# Sun protein (Gammaproteobacteria): nanobody interface notes

Target, Sun protein, possibly one domain of it: MKKQNNLRSLAAQAVEQVVEQGQSLSNVLPPLQQKVADKDKALLQELCFGVLRTLSQLEWLINKLMSRPMTGKQRTVHYLIMVGFYQLLYTRVPPMRRWLNR

Starting nanobody, 125 residues, numbered sequentially from its first residue: QVQLVESGGGSVQAGGSLRLSCAASGRTDRTNAMAWFRQAPGKERENVAVIRWFLGSTYYAESVKGRFTISRDNAKNTVYLQMNSLKPEDTAVYYCAALEWYDGSGFRPSGFKYWGQGTQVTVSS

Folding the sequences together gives this model.
């Protein structure tokens, strides 16, 4: 559980740096991969690329489901939600009720 | 499928201002970001500014922070670059570019799928 939350948080950090700051994933990933076990390094990379590959669909979905945009200090939460939606929609995760932010 | 047309280039004295425009047309529903790049003779094309299409957040190269402002008009599918306090070092061909997918390349030219033909900006001392 704590390990899975760390993985999502690191993926969100990486995606945010690529998307907002123009960093390359090849520069961002290695330091973040050092914070996870060896067996999880490839998973972190695949999660980051998966989110980046589907970014337009994920952002469209968030816009349809959220009543207001996340800006400023809420931006990191935006990327955490994006990673969560990616895993829910495009990977095999345990079944759970979808939620909507009203 | 996206066409980009730049306008607003020209010559100006150092300290002056110019405003570039980039009109986007075609299938812009898949565009994730728009950007301005520039290329001086003999130099590599470099990113100047980026605006994310969905969230509107912006990025600026260090060399232009505080002087240049990227913005957009959603109704016109147009992106602008307001360039103030221009320096001779800003002389270049300026290109509008559109990013469809973030492939991990960051804001390097290789990450942008569609390009305009460029507009010349010349800043004389």

Every structure and outcome here is computed, not measured: the effect of each sequence change is inferred from how a structure prediction model scores the interface.

## CDR1 and CDR2: positions 32, 55 and 52

The first mutant carries two substitutions in the starting nanobody, N to Y at position 32 in CDR1 and L to T at position 55 in CDR2. In the starting design, N32 rests against the target's S56, and the binder's L55 sits against the target's H78. The pair is predicted to be strongly damaging, and the starting design remains the working design. Neither new side chain is placed with confidence, so there are no new contacts to read. Tyrosine is much bulkier than asparagine and threonine is less greasy than leucine; either change could be at fault, and the two cannot be separated.

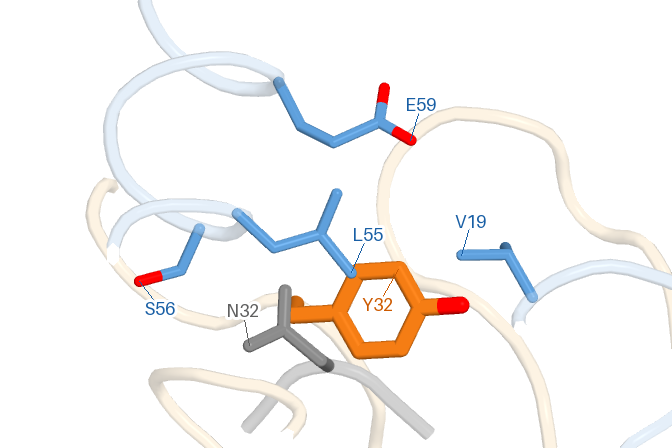
Close-up of N to Y at position 32, old side chain gray and new one orange, with the target's V19, L55, S56 and E59 in blue. Dashes in these pictures mark polar contacts in a single prediction; a bond that most other predictions lack is treated as absent in the text.

The next mutant has one substitution, R to L at position 52 in CDR2. R52 is a busy residue: it lies against the target's V19, forms salt bridges with E20 and E59, and hydrogen-bonds to Y79, although the target's R75, of like charge, is close by. By the score, the mutant is far inferior to the working design, which stays unchanged. The model finds no reliable position for L52. The likely reason is charge: leucine can offer a greasy surface to V19, but nothing to the two glutamates.

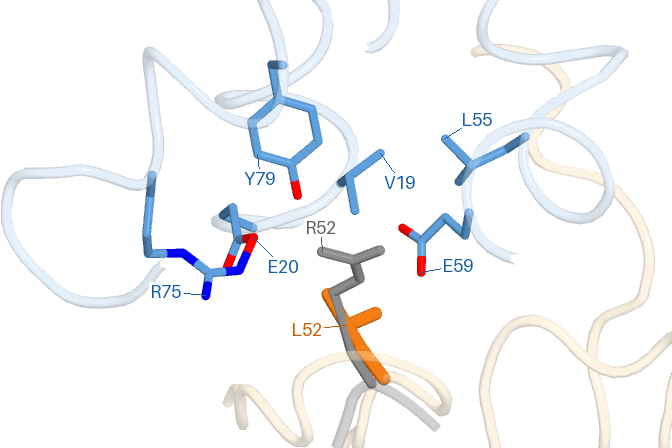
Close-up of R to L at position 52, with the target's V19, E20, L55, E59, R75 and Y79 drawn.

## CDR2 and CDR3: positions 52 and 102

Here R to P at position 52 is combined with Y to L at position 102 in CDR3. R52 has the contacts just described, while Y102 packs against the target's V19, L52 and L55, a greasy patch formed by helix residues. The modelled interface deteriorates badly, and neither substitution is kept. Both new residues lack a trustworthy placement. Proline, like leucine, cannot carry arginine's positive charge, which may account for much of the loss; what L102 contributes is hidden by its partner.

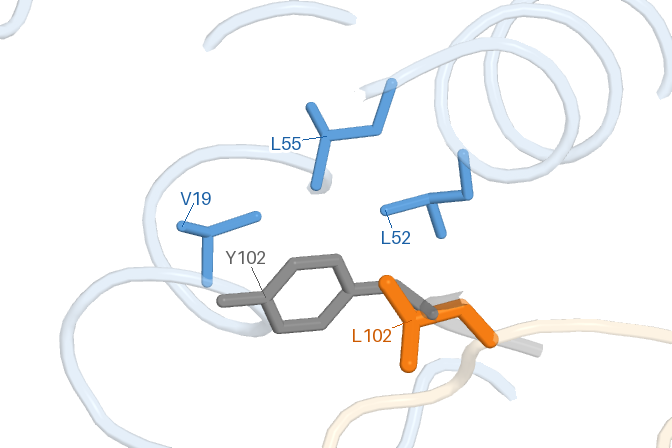
Close-up of Y to L at position 102, with the target's V19, L52 and L55 drawn.

The next mutant makes a single substitution, Y to F at position 102. The tyrosine's neighbours are all hydrophobic, and its hydroxyl has no recorded hydrogen bond to the target. The modelled interface improves plainly, so F102 joins the working design. The phenylalanine keeps V19, L52 and L55 and adds V18. Nearby, N32 now also touches the target's L55, and F54 reaches W60. A plausible reason is that losing a polar hydroxyl suits such a greasy patch.

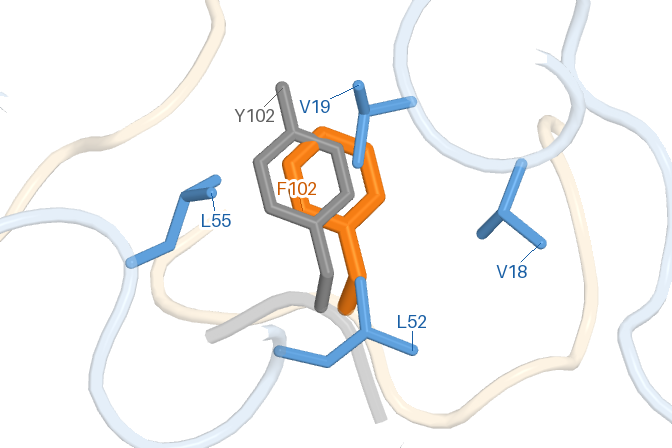
Close-up of Y to F at position 102, with the target's V18, V19, L52 and L55 drawn.

## CDR2: positions 57 and 53

This mutant changes S to N at position 57. In the working design, S57 hydrogen-bonds to the target's E20. The substitution is predicted to be harmful, to a plain but not extreme degree, and S57 stays. N57 keeps the hydrogen bond to E20, so the loss lies elsewhere: N32 no longer touches the target's L55, R52 loses its hydrogen bond to Y79, and F54 loses E59. Asparagine is larger than serine, and the extra bulk may disturb these neighbours.

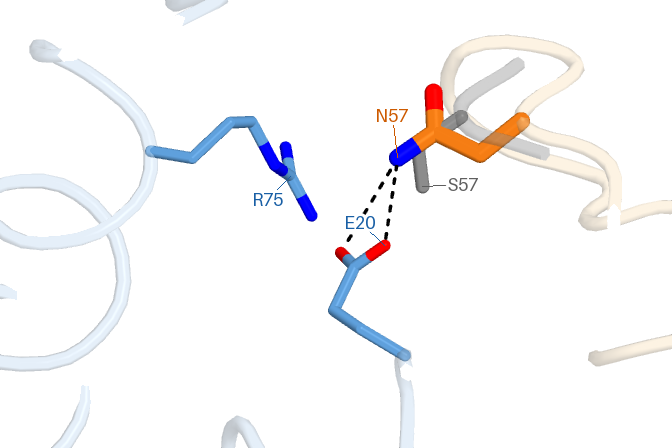
Close-up of S to N at position 57, with the target's E20 and R75 drawn.

The following mutant has S to N at position 57 together with W to S at position 53. W53 has no steady contact with the target, and S57 still bonds to E20. By the score this mutant is plainly superior, and both substitutions enter the working design. S53 makes no steady contact either, and N57 only grazes E20 and R75. R108 gains a hydrogen bond to S24, while three contacts are lost: N32 with the target's L55, R52 with Y79, and the binder's L55 with H78. Since N57 alone is unfavorable, the replacement of W53 appears to make the difference, at least alongside N57. The contacts do not explain why.

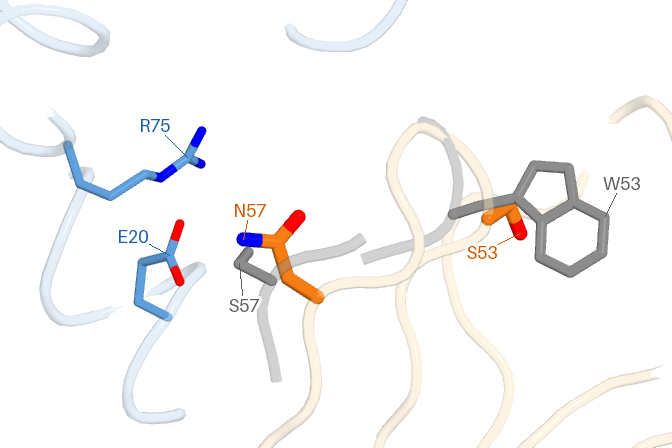
Close-up of S to N at position 57 and W to S at position 53, with the target's E20 and R75 drawn.

## The aromatic side chains of CDR2: positions 54 and 59

The next substitution is F to Y at position 54. F54 packs against the target's E59, W60 and N63, all on one helix. The change is predicted to be tolerated, with the score essentially unchanged, so the working design keeps F54. Y54 holds on to E59 and N63 and exchanges W60 for H78. The aromatic ring survives the swap, which probably explains the neutral result; the added hydroxyl has no recorded hydrogen bond.

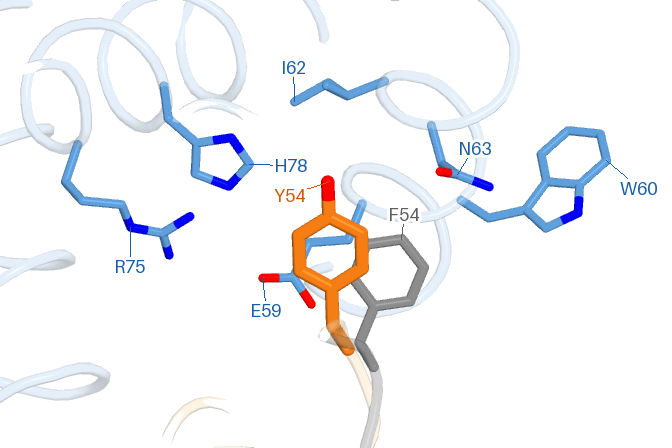
Close-up of F to Y at position 54, with the target's E59, W60, I62, N63, R75 and H78 drawn.

At position 59, Y is replaced by R. Y59 packs against the target's Q21, near the end of a helix. The modelled interface deteriorates plainly, and Y59 is retained. R59 still lies against Q21 and its side chain even gains a hydrogen bond to the backbone there. That extra bond evidently does not make up for the change in the model's view, perhaps because the aromatic ring is gone.

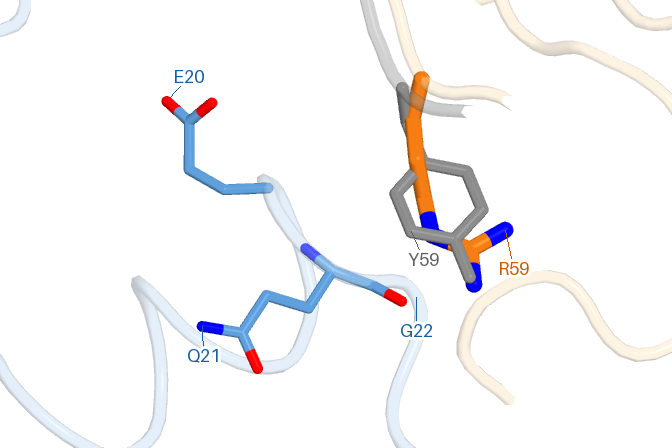
Close-up of Y to R at position 59, with the target's E20, Q21 and G22 drawn.

## CDR2 and CDR3 together: positions 54, 105, 107, 52, 59 and 106

One mutant combines F to I at position 54 with S to D at position 105 in CDR3. F54 has its contacts with E59, W60 and N63, while S105 lightly touches G22, Q23 and S24 in a target loop. The pair is predicted to be severely damaging and is dropped. I54 still packs against W60 and N63, with S56 in place of E59; D105 only skims Q23 and S24; and the side chain of N32 gains a hydrogen bond to the backbone of S56. Isoleucine has no aromatic ring, which may matter, but D105 could share the blame.

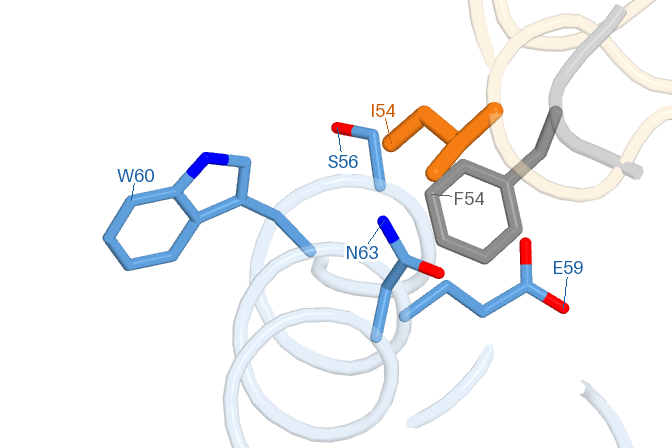
Close-up of F to I at position 54, with the target's S56, E59, W60 and N63 drawn.

Another mutant pairs F to H at position 54 with F to Q at position 107. F107, in CDR3, packs against the target's E20, Q21 and G22, and its backbone hydrogen-bonds with the backbone of G22. The score falls a long way, and both phenylalanines stay. Neither replacement is confidently positioned. Both are more polar than phenylalanine, so lost greasy contact is a reasonable guess, though the two effects remain entangled.

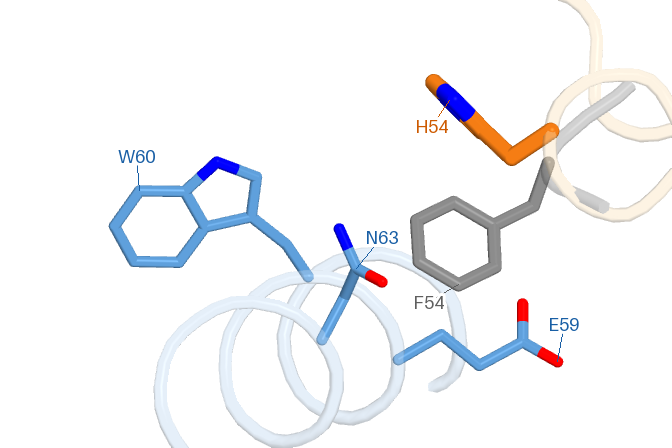
Close-up of F to H at position 54, laid onto the earlier design's pose, with the target's E59, W60 and N63 drawn.

The next substitution is R to K at position 52, which keeps the positive charge. In the current working design, R52 packs against V19 and forms a salt bridge with E59. This mutant is far inferior by the score, and R52 stays. K52 pairs with E20 instead of E59, and its side chain hydrogen-bonds to the backbone of V19. Positive charge alone therefore seems insufficient; arginine's larger, flatter charged group may suit this spot better.

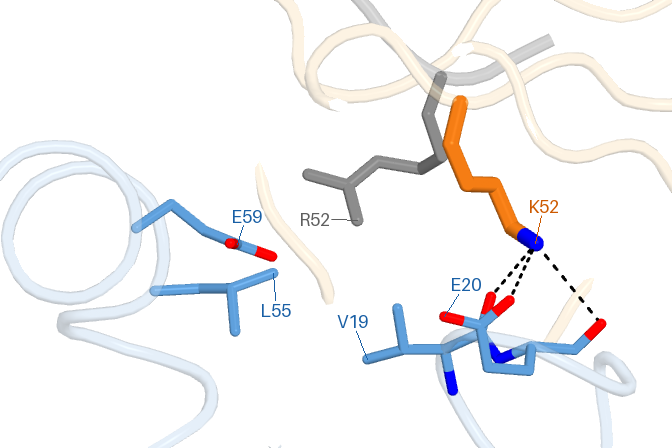
Close-up of R to K at position 52, with the target's V19, E20, L55 and E59 drawn.

Y to R at position 59 returns in the next mutant, now with G to R at position 106 in CDR3. Y59 packs against Q21, and G106 makes slight contact with V18, G22, Q23 and S24. The modelled interface deteriorates drastically, and neither change is adopted. No dependable placement is available for either arginine. Because R59 alone costs less, R106 probably adds harm of its own, perhaps by forcing a long side chain into a place where glycine has none.

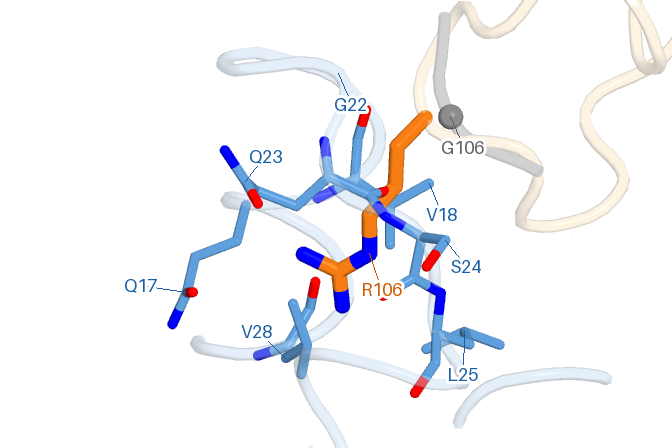
Close-up of G to R at position 106, laid onto the earlier design's pose, with the target's A14, Q17, V18, G22, Q23, S24, L25 and V28 drawn.

## CDR3 and the arginine of CDR2: positions 104, 101, 108, 52, 105 and 107

G to S at position 104 is a small change on paper. G104 meets the target through its backbone, which hydrogen-bonds with the backbone of L25. The substitution is nonetheless predicted to be very harmful, and the glycine remains. S104 has no confident placement. Glycine allows backbone shapes that other residues resist, so even a small side chain may upset the loop here.

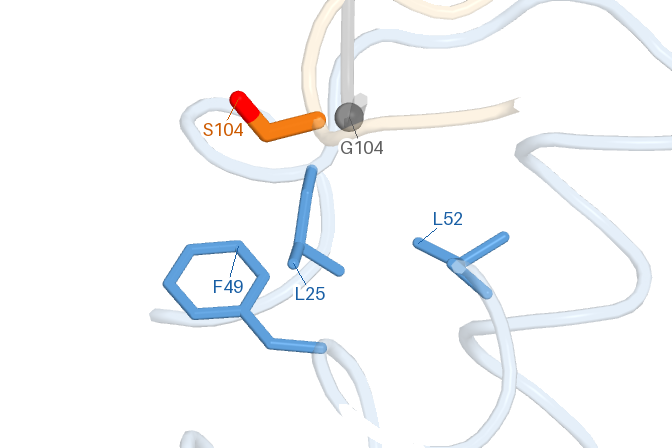
Close-up of G to S at position 104, with the target's L25, F49 and L52 drawn.

Next, W to E at position 101 is combined with R to H at position 108, both in CDR3. W101 lightly touches the target's R53, S56 and Q57, and R108 hydrogen-bonds to S24. The pair is predicted to be advantageous by a plain margin, and both substitutions are carried forward. E101 keeps only a slight contact with R53, and H108 has no steady contact at all. Glutamate's negative charge near the positive R53 may help, but the recorded contacts shrink overall, and the gain cannot be assigned to either substitution.

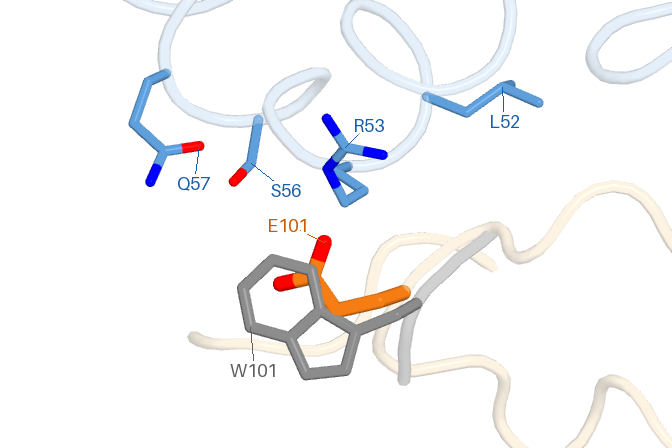
Close-up of W to E at position 101, with the target's L52, R53, S56 and Q57 drawn.

The next mutant reverses a charge, with R to E at position 52. R52 packs against V19 and bridges to E59. The score drops steeply, and the working design is unchanged. The model does not settle on a position for E52. A negative side chain facing the target's glutamates should be repelled, which fits the result.

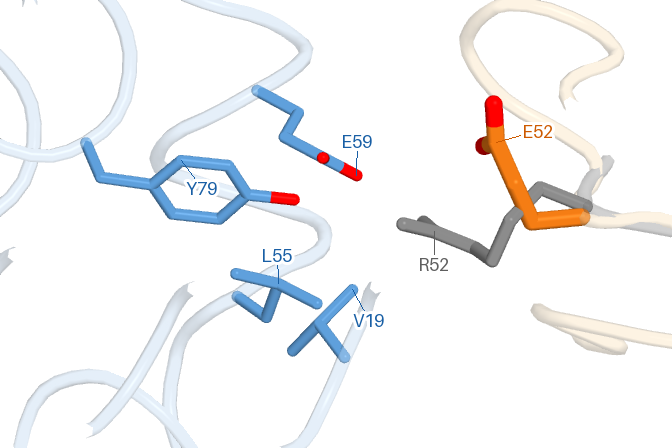
Close-up of R to E at position 52, laid onto the earlier design's pose, with the target's V19, L55, E59 and Y79 drawn.

S to Q at position 105 and F to L at position 107 come together in the next mutant. S105 brushes G22, Q23 and S24; F107 packs against E20, Q21 and G22 and pairs with G22 through its backbone. The combination is predicted to be highly damaging and is set aside. Neither new residue is placed reliably. Leucine is greasy but not aromatic, so a missing ring may contribute, though Q105 could be responsible too.

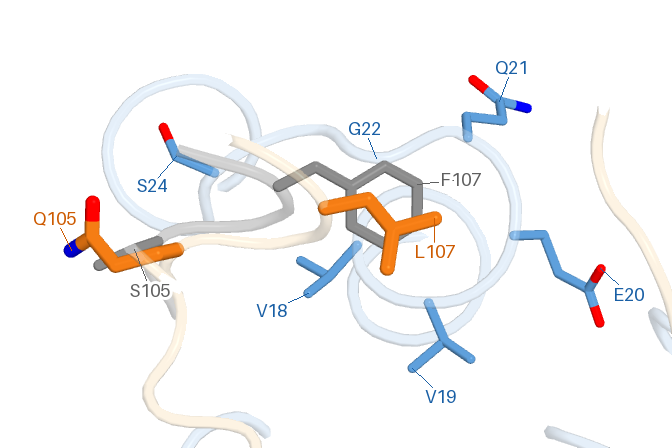
Close-up of F to L at position 107 and S to Q at position 105, with the target's V18, V19, E20, Q21, G22 and S24 drawn.

## The resulting interface

The best design overall is the mutant that introduced E101 and H108. It differs from the starting nanobody by S53, N57, E101, F102 and H108, and is predicted to be far superior to it, with moderate confidence in the modelled interface.

Final design: QVQLVESGGGSVQAGGSLRLSCAASGRTDRTNAMAWFRQAPGKERENVAVIRSFLGNTYYAESVKGRFTISRDNAKNTVYLQMNSLKPEDTAVYYCAALEEFDGSGFHPSGFKYWGQGTQVTVSS

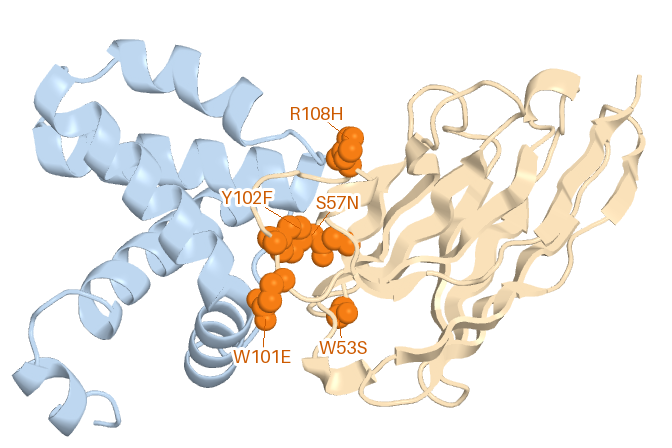
The whole final complex, target pale blue and binder pale orange, with the side chains that differ from the start as orange spheres.

## What this target wants from a binder

The predictions favor an arginine at position 52, against V19 and the glutamates E20 and E59. Leucine, lysine and glutamate each fail there alone, so both the charge and the shape of arginine appear to matter. Proline fails too, though only in a pair.

Position 102 faces the greasy patch of V19, L52 and L55, and phenylalanine is preferred to tyrosine. At position 54, against E59 and N63, phenylalanine and tyrosine score alike; isoleucine and histidine appear only in losing pairs, so the case for an aromatic ring is suggestive. Tyrosine is favored over arginine at position 59, beside Q21. Phenylalanine at position 107 is the safer choice near G22, although its replacements were never tested alone.

Glycine at position 104 should stay, since even serine is damaging. Glycine at position 106 is best left alone as well, with less certainty. Positions 32 and 55 were changed only together, so their separate needs remain open.

Where contact is slight or absent, the predictions leave room for polar residues: serine at 53 together with asparagine at 57, and glutamate at 101 together with histidine at 108. These are best treated as pairs, particularly as asparagine at 57 is unfavorable while W53 is present. The main things to avoid are losing the arginine at 52, adding side chains to the CDR3 glycines, and trading the central aromatic residues for polar or charged ones.